# Nanobody swaps against a Bragavirus phage ABA sandwich domain-containing protein

Target sequence: MISAESVFELNKKVAKKLGLDVVCFRHNFEIRERGSWTIFNPCFNVSQAWDIMYKHNISINFEEGISPAAFKNLKHTAHNVFTFDLEASHENALIAAMLVFVGE

Starting nanobody, numbered sequentially along the chain: QVQLVESGGGLVQAGGSLRLSCAASGFIDGILYTAWYRQAPGKEREWVAAIDSGSGSTRYADSVKGRFTISRDNAKNTVYLQMNSLKPEDTAVYYCNVHVEIREGEADQYWGQGTQVTVSA

The two are predicted to dock like this:
């Protein structure tokens, strides 16, 4: 089960790693860019997640019957050999990607 | 440390107008934005409008766009909600809400006690 608090904590780590100027609202588990109406939530905001994944070479693998897995710097190095720096799985694909991004 | 006092509620006929006021006192320097919410009997509290303290940028719920205007008087530390073309479905207790940066990067919220708006057919 995905809790709003756990998503909030992960989004805070993502914002910190990106060096974003944010204000955190613990009462409703929201993060906003300072002076903006923009809610920062890459765990559920596809456009925000896409920008992070693209810039940081994060891929997602979807397979029927298993949870999505995210990989940092996935490379095909030889026949049937793949390498990656980090891997995480989660039922929410964007959360998997953000876990890989923060390195946890 | 922020106190909010709403005023301006009352009984008005459909099509009429009211202006709500939210006067803020206390630690007002940290206010990031002010919002109005409303709660009709038997319903959940819903967001109506918001104004950013720095830029003055405004946002509105779809149900009130074009009819309601949020504004701020910096000299009086007061935010207004001008409500025009009122409908019976606008009947609710209206609450003022502020979000305040209590320490760098961390915010909290404060609520007023609410003011009743009743719109008769």
């Amino acid at each position: 089960m995905i809790s709003a608090e756990s998503v909030f904590e992960l989004n805070k780590k993502v914002a910190k790693k990106l060096g974003l100027d944010v204000v955190c609202f613990r009462h409703n588990f929201e993060i906003r860019e300072r002076g903006s109406w923009t809610i920062f939530n890459p765990c559920f905001n596809v456009s925000q997640a896409w920008d992070i994944m693209y810039k940081h070479n994060i891929s997602i693998n979807f397979e029927e019957g298993i949870s999505p897995a995210a990989f940092k710097n996935l490379k095909h190095t030889a026949h049937n050999v793949f390498t990656f720096d980090l891997e995480a799985s989660h039922e929410n694909a964007l959360i998997a990607a953000m876990l890989v991004f923060v390195g946890e | 440390q922020v106190q909010l006092v709403e005023s301006g509620g009352g009984l008005v006929q459909a099509g009429g107008s009211l202006r709500l006021s939210c006067a803020a006192s206390g630690f007002i320097d940290g206010i990031l934005y002010t919002a109005w919410y409303r709660q009709a009997p038997g319903k959940e509290r819903e967001w109506v409008a918001a104004i950013d303290s720095g830029s003055g940028s405004t946002r509105y719920a779809d149900s009130v766009k074009g009819r309601f205007t949020i504004s701020r008087d910096n000299a009086k530390n007061t935010v207004y909600l001008q409500m025009n073309s009122l409908k019976p479905e606008d009947t609710a207790v209206y609450y003022c809400n502020v979000h305040v940066e209590i320490r760098e990067g961390e915010a909290d919220q404060y609520w007023g006690q609410g003011t009743q708006v009743t719109v008769s057919a």

All structures and effects described here are computed, not measured, and real binding may differ.

## Ala50→Leu + Thr58→Gly + Gly105→Arg

How do two CDR2 swaps and one in CDR3 affect the binder? They are predicted to be tolerated, and the starting design remains the template, the running best on which each candidate is built.

Leu50 rests against target Trp37 as alanine did, while Gly58 gives up a marginal contact there. Arg105 keeps glycine's backbone hydrogen bond to target Cys24, adding a salt bridge to Asp21 and a hydrogen bond to the Val22 backbone. Binder Tyr33 and Arg59 also gain hydrogen bonds, but binder Leu32 leaves target Phe25. The added contacts bring no net benefit.

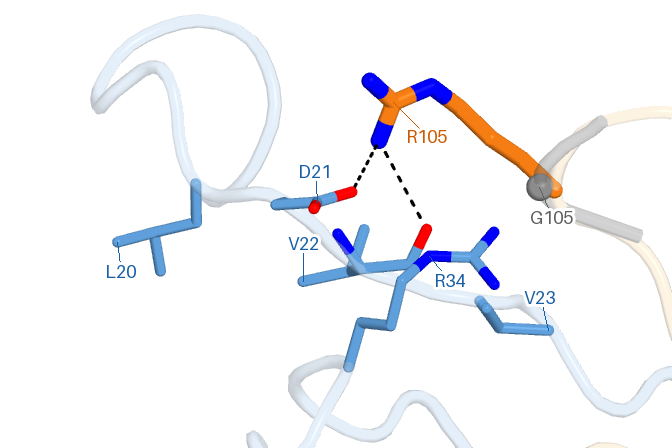
Gly105→Arg near target Asp21, Val22 and Arg34, with the old side chain gray, the new one orange and target residues blue. These views use one predicted model apiece and draw its polar contacts as dashes; the text goes by what most predictions agree on, which may be fewer bonds.

## Ser57→Ile

What happens with isoleucine at this CDR2 position? It is a probable predicted loss, so Ser57 stays. Serine hydrogen-bonds to target Trp37, whereas the candidate has no reliable binding pose. Isoleucine lacks a hydroxyl and is bulkier, and either difference could matter.

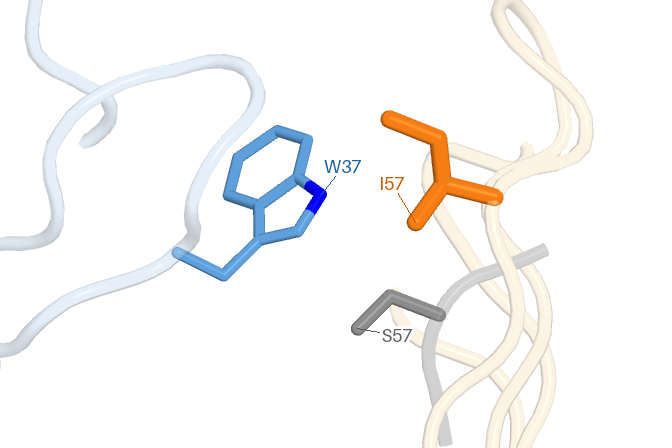
Ser57→Ile beside target Trp37.

## His99→Arg + Ala107→Leu + Gln109→Glu

How does CDR3 respond to these swaps? Together they are predicted to be severely damaging and are dropped.

In the template, His99 and Ala107 lie against target Phe25, Ala107 pairs its backbone with target Cys24, and Gln109 hydrogen-bonds to target His27. The candidate cannot be placed with confidence. Arg99 could be repelled by target Arg32, or Leu107 could crowd the strand pairing, but no swap can be singled out.

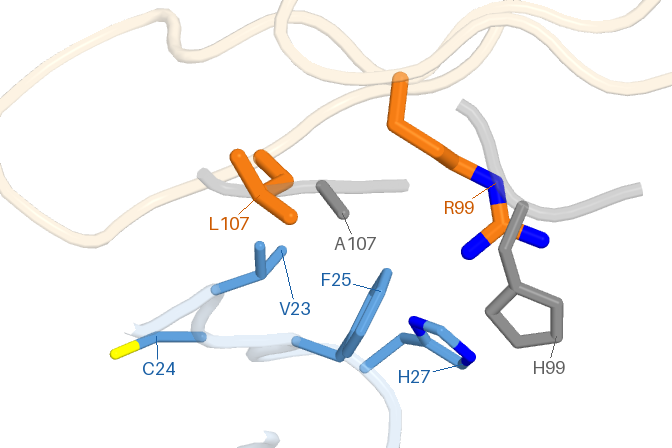
Ala107→Leu and His99→Arg near target Cys24, Phe25 and His27.

## Leu32→Glu + Glu101→Ile + Gly105→Arg

What follows from rearranging charges across CDR1 and CDR3? The result is a large predicted loss, and the template stands.

The candidate's pose is uncertain. Glu32 puts a charge where leucine covered the nonpolar target residues Val23 and Phe25, and Ile101 cannot make glutamate's salt bridge to target Arg34. These are likelier causes than Arg105, which appeared earlier in a tolerated combination.

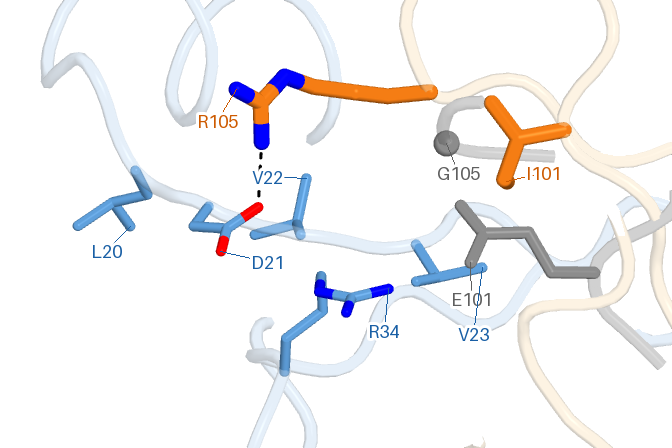
Gly105→Arg and Glu101→Ile near target Asp21, Val23 and Arg34.

## Tyr33→Trp

What does a larger ring in CDR1 do? It is predicted to stabilize the complex, and this candidate becomes the template.

Tyr33 lay against target Phe25, Arg32 and Trp37, while tryptophan touches only the two aromatics. Its broad indole may fit them more snugly, although the contacts alone do not explain the gain.

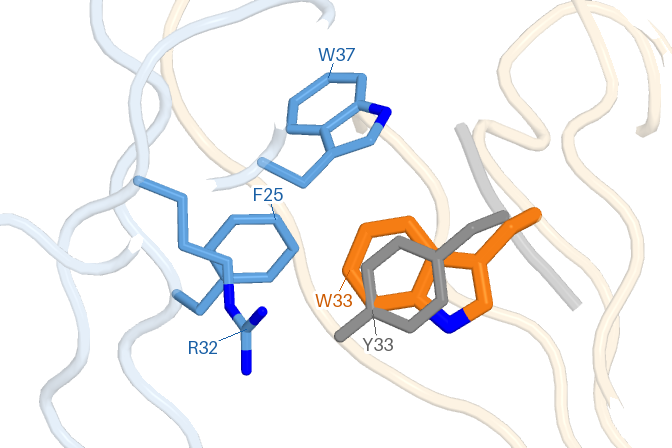
Tyr33→Trp among target Phe25, Arg32 and Trp37.

## Asp52→Asn

How does an amide compare with an acid in CDR2? Here it is predicted to be highly damaging, so Asp52 stays.

In the Trp33 template, Asp52 hydrogen-bonds to target Trp37. Asparagine is nearly the same size but neutral, and may be a weaker acceptor in this arrangement. With no dependable pose for the candidate, that remains a guess.

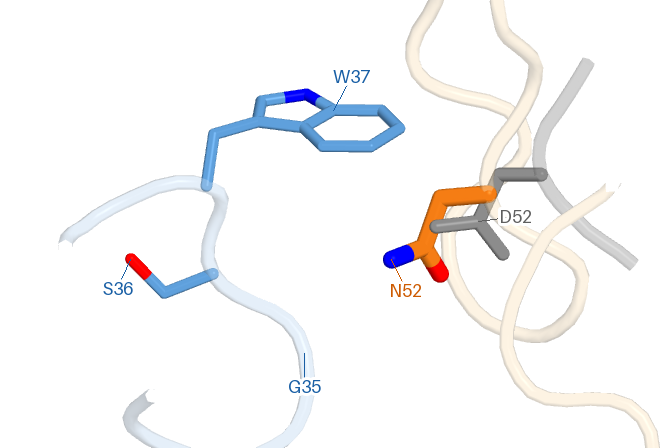
Asp52→Asn beside target Gly35, Ser36 and Trp37.

## His99→Glu

What does an acid do at this CDR3 position? It is predicted to be advantageous, and Glu99 joins Trp33 in the template.

Histidine simply leaned on target Phe25. Glutamate keeps that contact, lies against and hydrogen-bonds to target His27, and forms a salt bridge with target Arg32. Binder Trp33 loses touch with Phe25, but supplying a partner for these polar target residues apparently outweighs that.

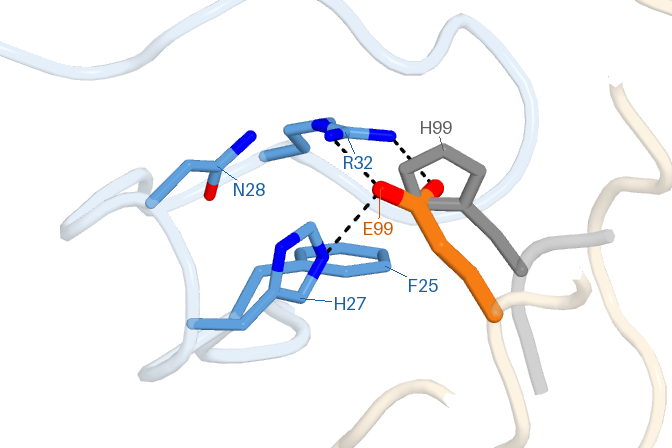
His99→Glu near target Phe25, His27 and Arg32.

## Glu99→Tyr

How does an aromatic ring fare in the same place? It is predicted to destabilize the complex strongly, and Glu99 is kept.

Tyrosine still touches target Phe25, and binder Trp33 regains its own contact there. However, the links from position 99 to target His27 and Arg32 disappear. This supports the inference that the carboxylate is worth more here than extra aromatic packing.

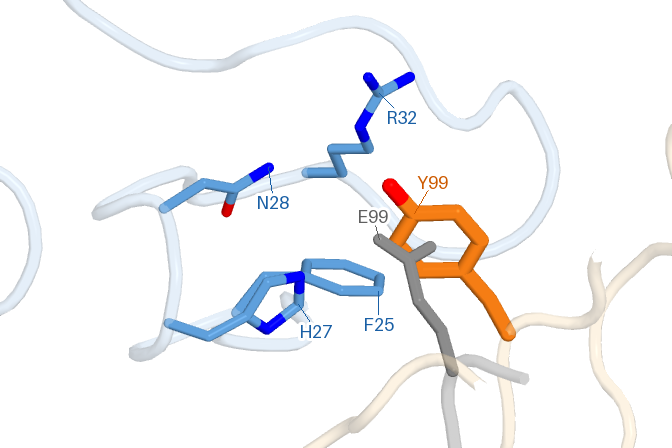
Glu99→Tyr near target Phe25, His27 and Arg32.

## Ala107→Asp

What about an acid further along CDR3? This one is a large predicted loss and is set aside.

Ala107 pairs backbone to backbone with target Cys24 while sitting against Phe25. The aspartate candidate finds no convincing pose. A carboxylate beside that nonpolar ring would be costly to strip of water, and its extra size may disturb the pairing.

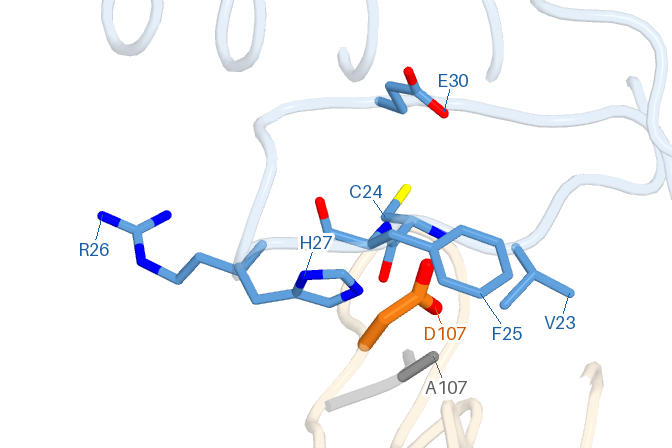
Ala107→Asp, laid onto the template's pose, near target Cys24, Phe25 and His27.

## Asp52→Asn + Gly54→Ala + Gln109→Leu

How do these CDR2 and CDR3 swaps work together? They are predicted to be very damaging, leaving the template unchanged.

Before the swaps, Asp52 hydrogen-bonds to target Trp37, Gln109 rests on target His27, and Gly54 has no lasting target contact. Afterwards, the pose is unresolved. Asn52 already fared badly alongside Trp33 and could account for this, so little can be concluded about Ala54 or Leu109.

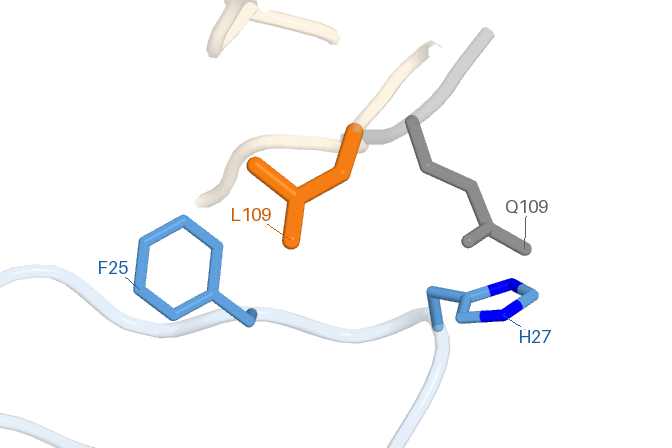
Gln109→Leu near target Phe25 and His27.

## Ala107→Val

What happens when this CDR3 side chain grows but stays nonpolar? Valine is predicted to destabilize the complex sharply, so alanine remains.

No trustworthy pose replaces alanine's contacts with target Cys24 and Phe25. Aspartate, valine and, in combination, leucine have all fared poorly here. Limited room beside the paired backbones would explain this better than charge alone.

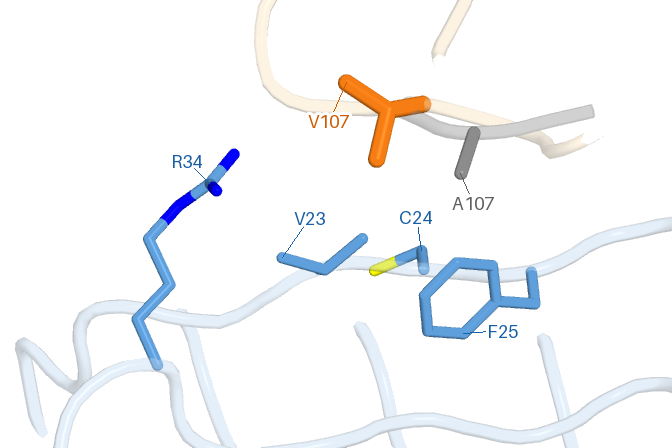
Ala107→Val beside target Val23, Cys24 and Phe25.

## Asp108→Pro

What does proline do in CDR3? It brings a large predicted loss and is not kept.

Asp108 only grazes target His27, yet the candidate has no well-defined pose. Proline restricts backbone angles and lacks an amide hydrogen, so it may distort the stretch where neighboring Ala107 pairs with target Cys24.

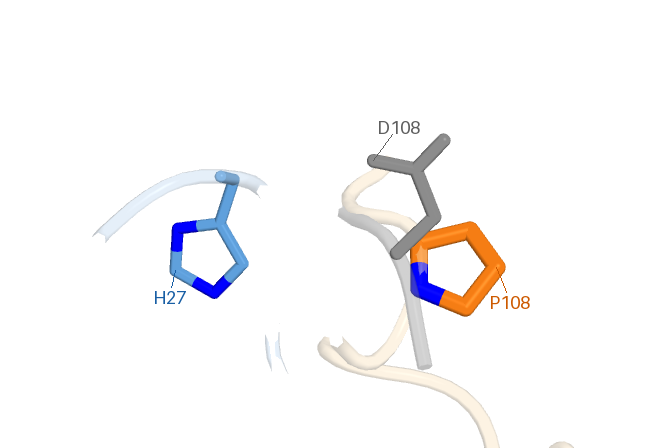
Asp108→Pro, laid onto the template's pose, near target His27.

## Ser53→Phe

How does a bulky ring behave at this CDR2 position? It is predicted to be severely damaging, and Ser53 stays.

Neither side chain makes a persistent contact with the target, so the contacts do not explain the loss. An effect on the shape of CDR2 is possible.

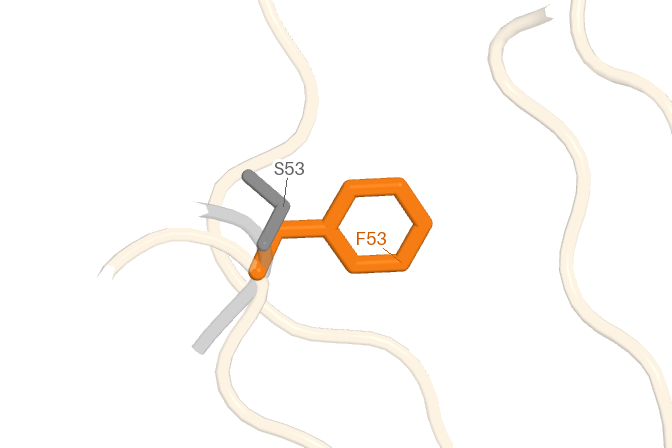
Ser53→Phe, with no target residue close enough to be drawn.

## Leu32→Tyr + Glu104→Gln + Gly105→Arg

What comes of a ring in CDR1 with a more positive CDR3? The combination is a large predicted loss and is discarded.

In the current template, Leu32 touches target Phe25 and Trp37, Glu104 brushes target Arg34, and Gly105 bonds to the target Cys24 backbone. The candidate's placement is unreliable. Tyrosine may be too large, or the added positive charge may be unwelcome near Arg34, but these effects cannot be separated.

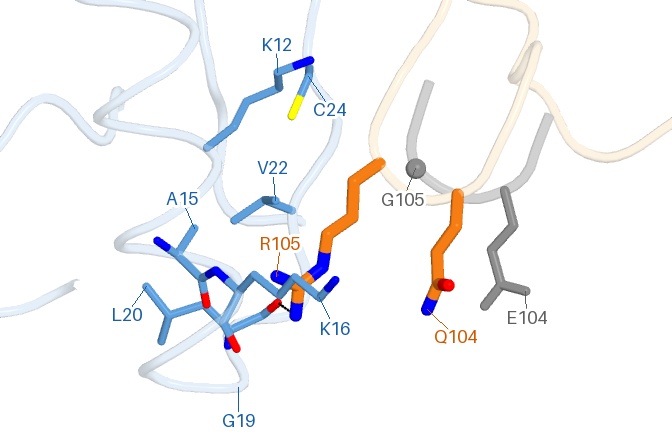
Gly105→Arg and Glu104→Gln with target Lys16, Leu20, Val22 and Cys24.

## Leu32→Trp

What does tryptophan alone do at this CDR1 position? It is predicted to destabilize the complex greatly, so Leu32 is retained.

Leucine fits against target Phe25 and Trp37, whereas the candidate settles into no clear pose. A rigid indole may not fit that space, even though the same side chain helped at neighboring position 33.

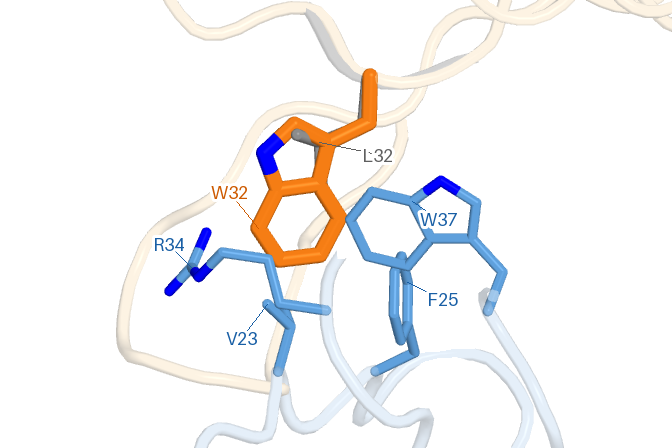
Leu32→Trp, laid onto the template's pose, near target Val23, Phe25 and Trp37.

## Gln109→Ser

How does a shorter polar side chain fare near the end of CDR3? It is predicted to be damaging, and Gln109 stays.

Serine still touches target His27, and binder Trp33 regains target Phe25, but binder Glu99 loses its salt bridge to target Arg32. A longer side chain at 109 may cover His27 better and help hold Glu99 in position.

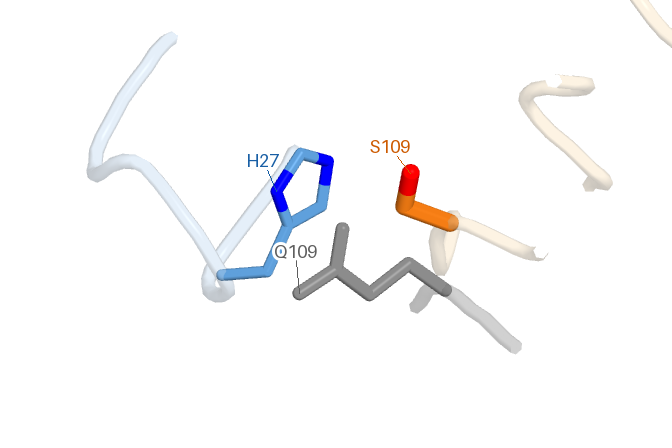
Gln109→Ser beside target His27.

## Trp33→Ile

What happens when an aliphatic side chain replaces this CDR1 ring? The swap is a predicted loss, and the template keeps Trp33.

Isoleucine still touches target Trp37, but its surroundings shift. Binder Leu32 moves from Trp37 to target Val23, and binder Asp52 loses its hydrogen bond to Trp37, while binder Ala50 and Ser57 regain their contacts with that residue. An aromatic ring probably fills this site better.

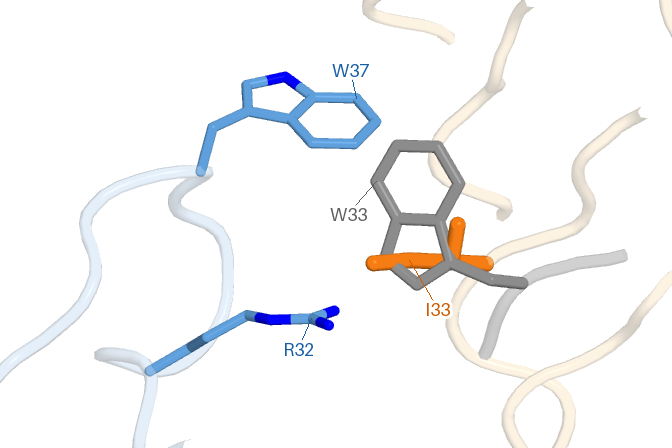
Trp33→Ile near target Arg32 and Trp37.

## Leu32→Phe + Glu101→Gly + Glu104→Phe

How does the binder respond to two new rings and a glycine? They are predicted to be highly damaging and are not carried forward.

The candidate lacks a credible pose. Phe32 enlarges the side chain facing target Phe25 and Trp37, Gly101 cannot form the salt bridge to target Arg34, and Phe104 removes another acid near that arginine. Any of these could contribute.

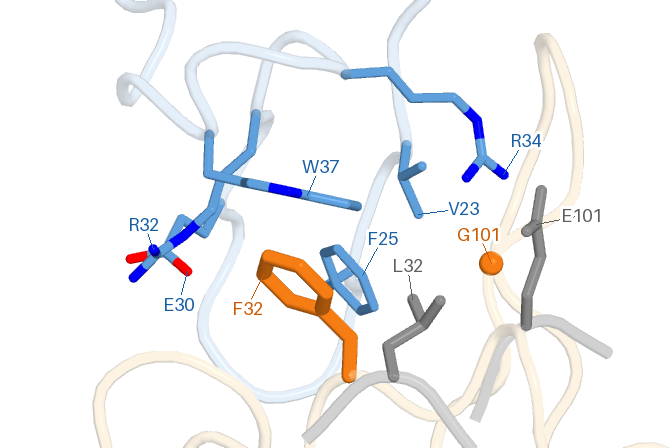
Leu32→Phe and Glu101→Gly near target Phe25, Arg34 and Trp37.

## Trp33→Tyr + Asp52→Asn + Gln109→Leu

What happens with a swap in each CDR? The combination is predicted to stabilize the complex, and it becomes the template.

Where Trp33 touched only target Trp37, Tyr33 also reaches Phe25 and Arg32 and hydrogen-bonds to the Ser36 backbone. Asn52 trades aspartate's hydrogen bond with Trp37 for one to the target Gly35 backbone, while resting against Trp37. Leu109 takes over glutamine's contact with target His27. Binder Leu32 shifts from Trp37 to target Val23, and binder Ala50 and Ser57 re-engage Trp37.

Asn52 fared badly in both candidates containing Trp33, so tyrosine may let its amide, a donor as well as an acceptor, reach the target backbone. Still, no single swap can take the credit.

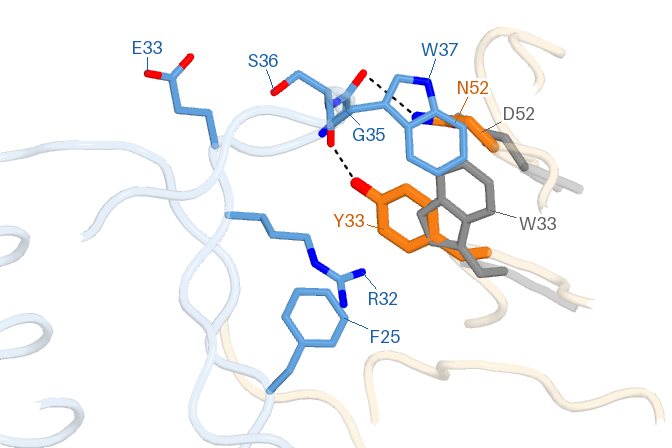
Trp33→Tyr and Asp52→Asn near target Arg32, Gly35, Ser36 and Trp37.

## The final design

This last candidate is the best overall, a large predicted gain over the start with a confidently modelled interface. Its net changes are Asp52→Asn + His99→Glu + Gln109→Leu.

Final sequence: QVQLVESGGGLVQAGGSLRLSCAASGFIDGILYTAWYRQAPGKEREWVAAINSGSGSTRYADSVKGRFTISRDNAKNTVYLQMNSLKPEDTAVYYCNVEVEIREGEADLYWGQGTQVTVSA

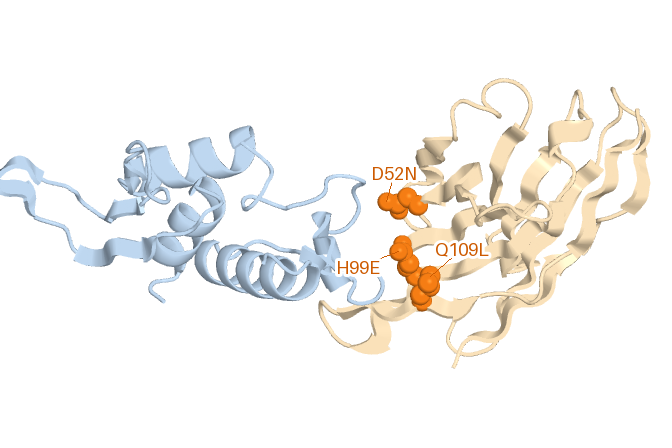
The whole final complex, with the target pale blue, the binder pale orange and side chains that differ from the start as orange spheres.

## What this target wants from a binder

Around target Val23, Phe25 and Trp37, the predictions favor leucine at binder position 32 and an aromatic ring at 33. Binder Ala50, Ser57 and Arg59 further surround Trp37, with serine supplying a hydrogen bond. Position 52 depends on context: aspartate is favored with Trp33, while asparagine suits the design with Tyr33 and Leu109.

In CDR3, the predictions favor acids facing the target's arginines, with Glu99 reaching Arg32 and His27, and Glu101 reaching Arg34. Support for Glu99 is firmer, since Glu101 is only ever swapped in combination. Binder Gly105 and Ala107 pair with the target Cys24 backbone, and 107 appears to need a small side chain. At 109, glutamine or leucine covers target His27 in the favored designs.

The predictions argue against large rings or an acid at binder position 32, isoleucine at 33 and probably 57, phenylalanine at 53, tyrosine at 99, anything bulkier than alanine at 107, proline at 108 and serine at 109.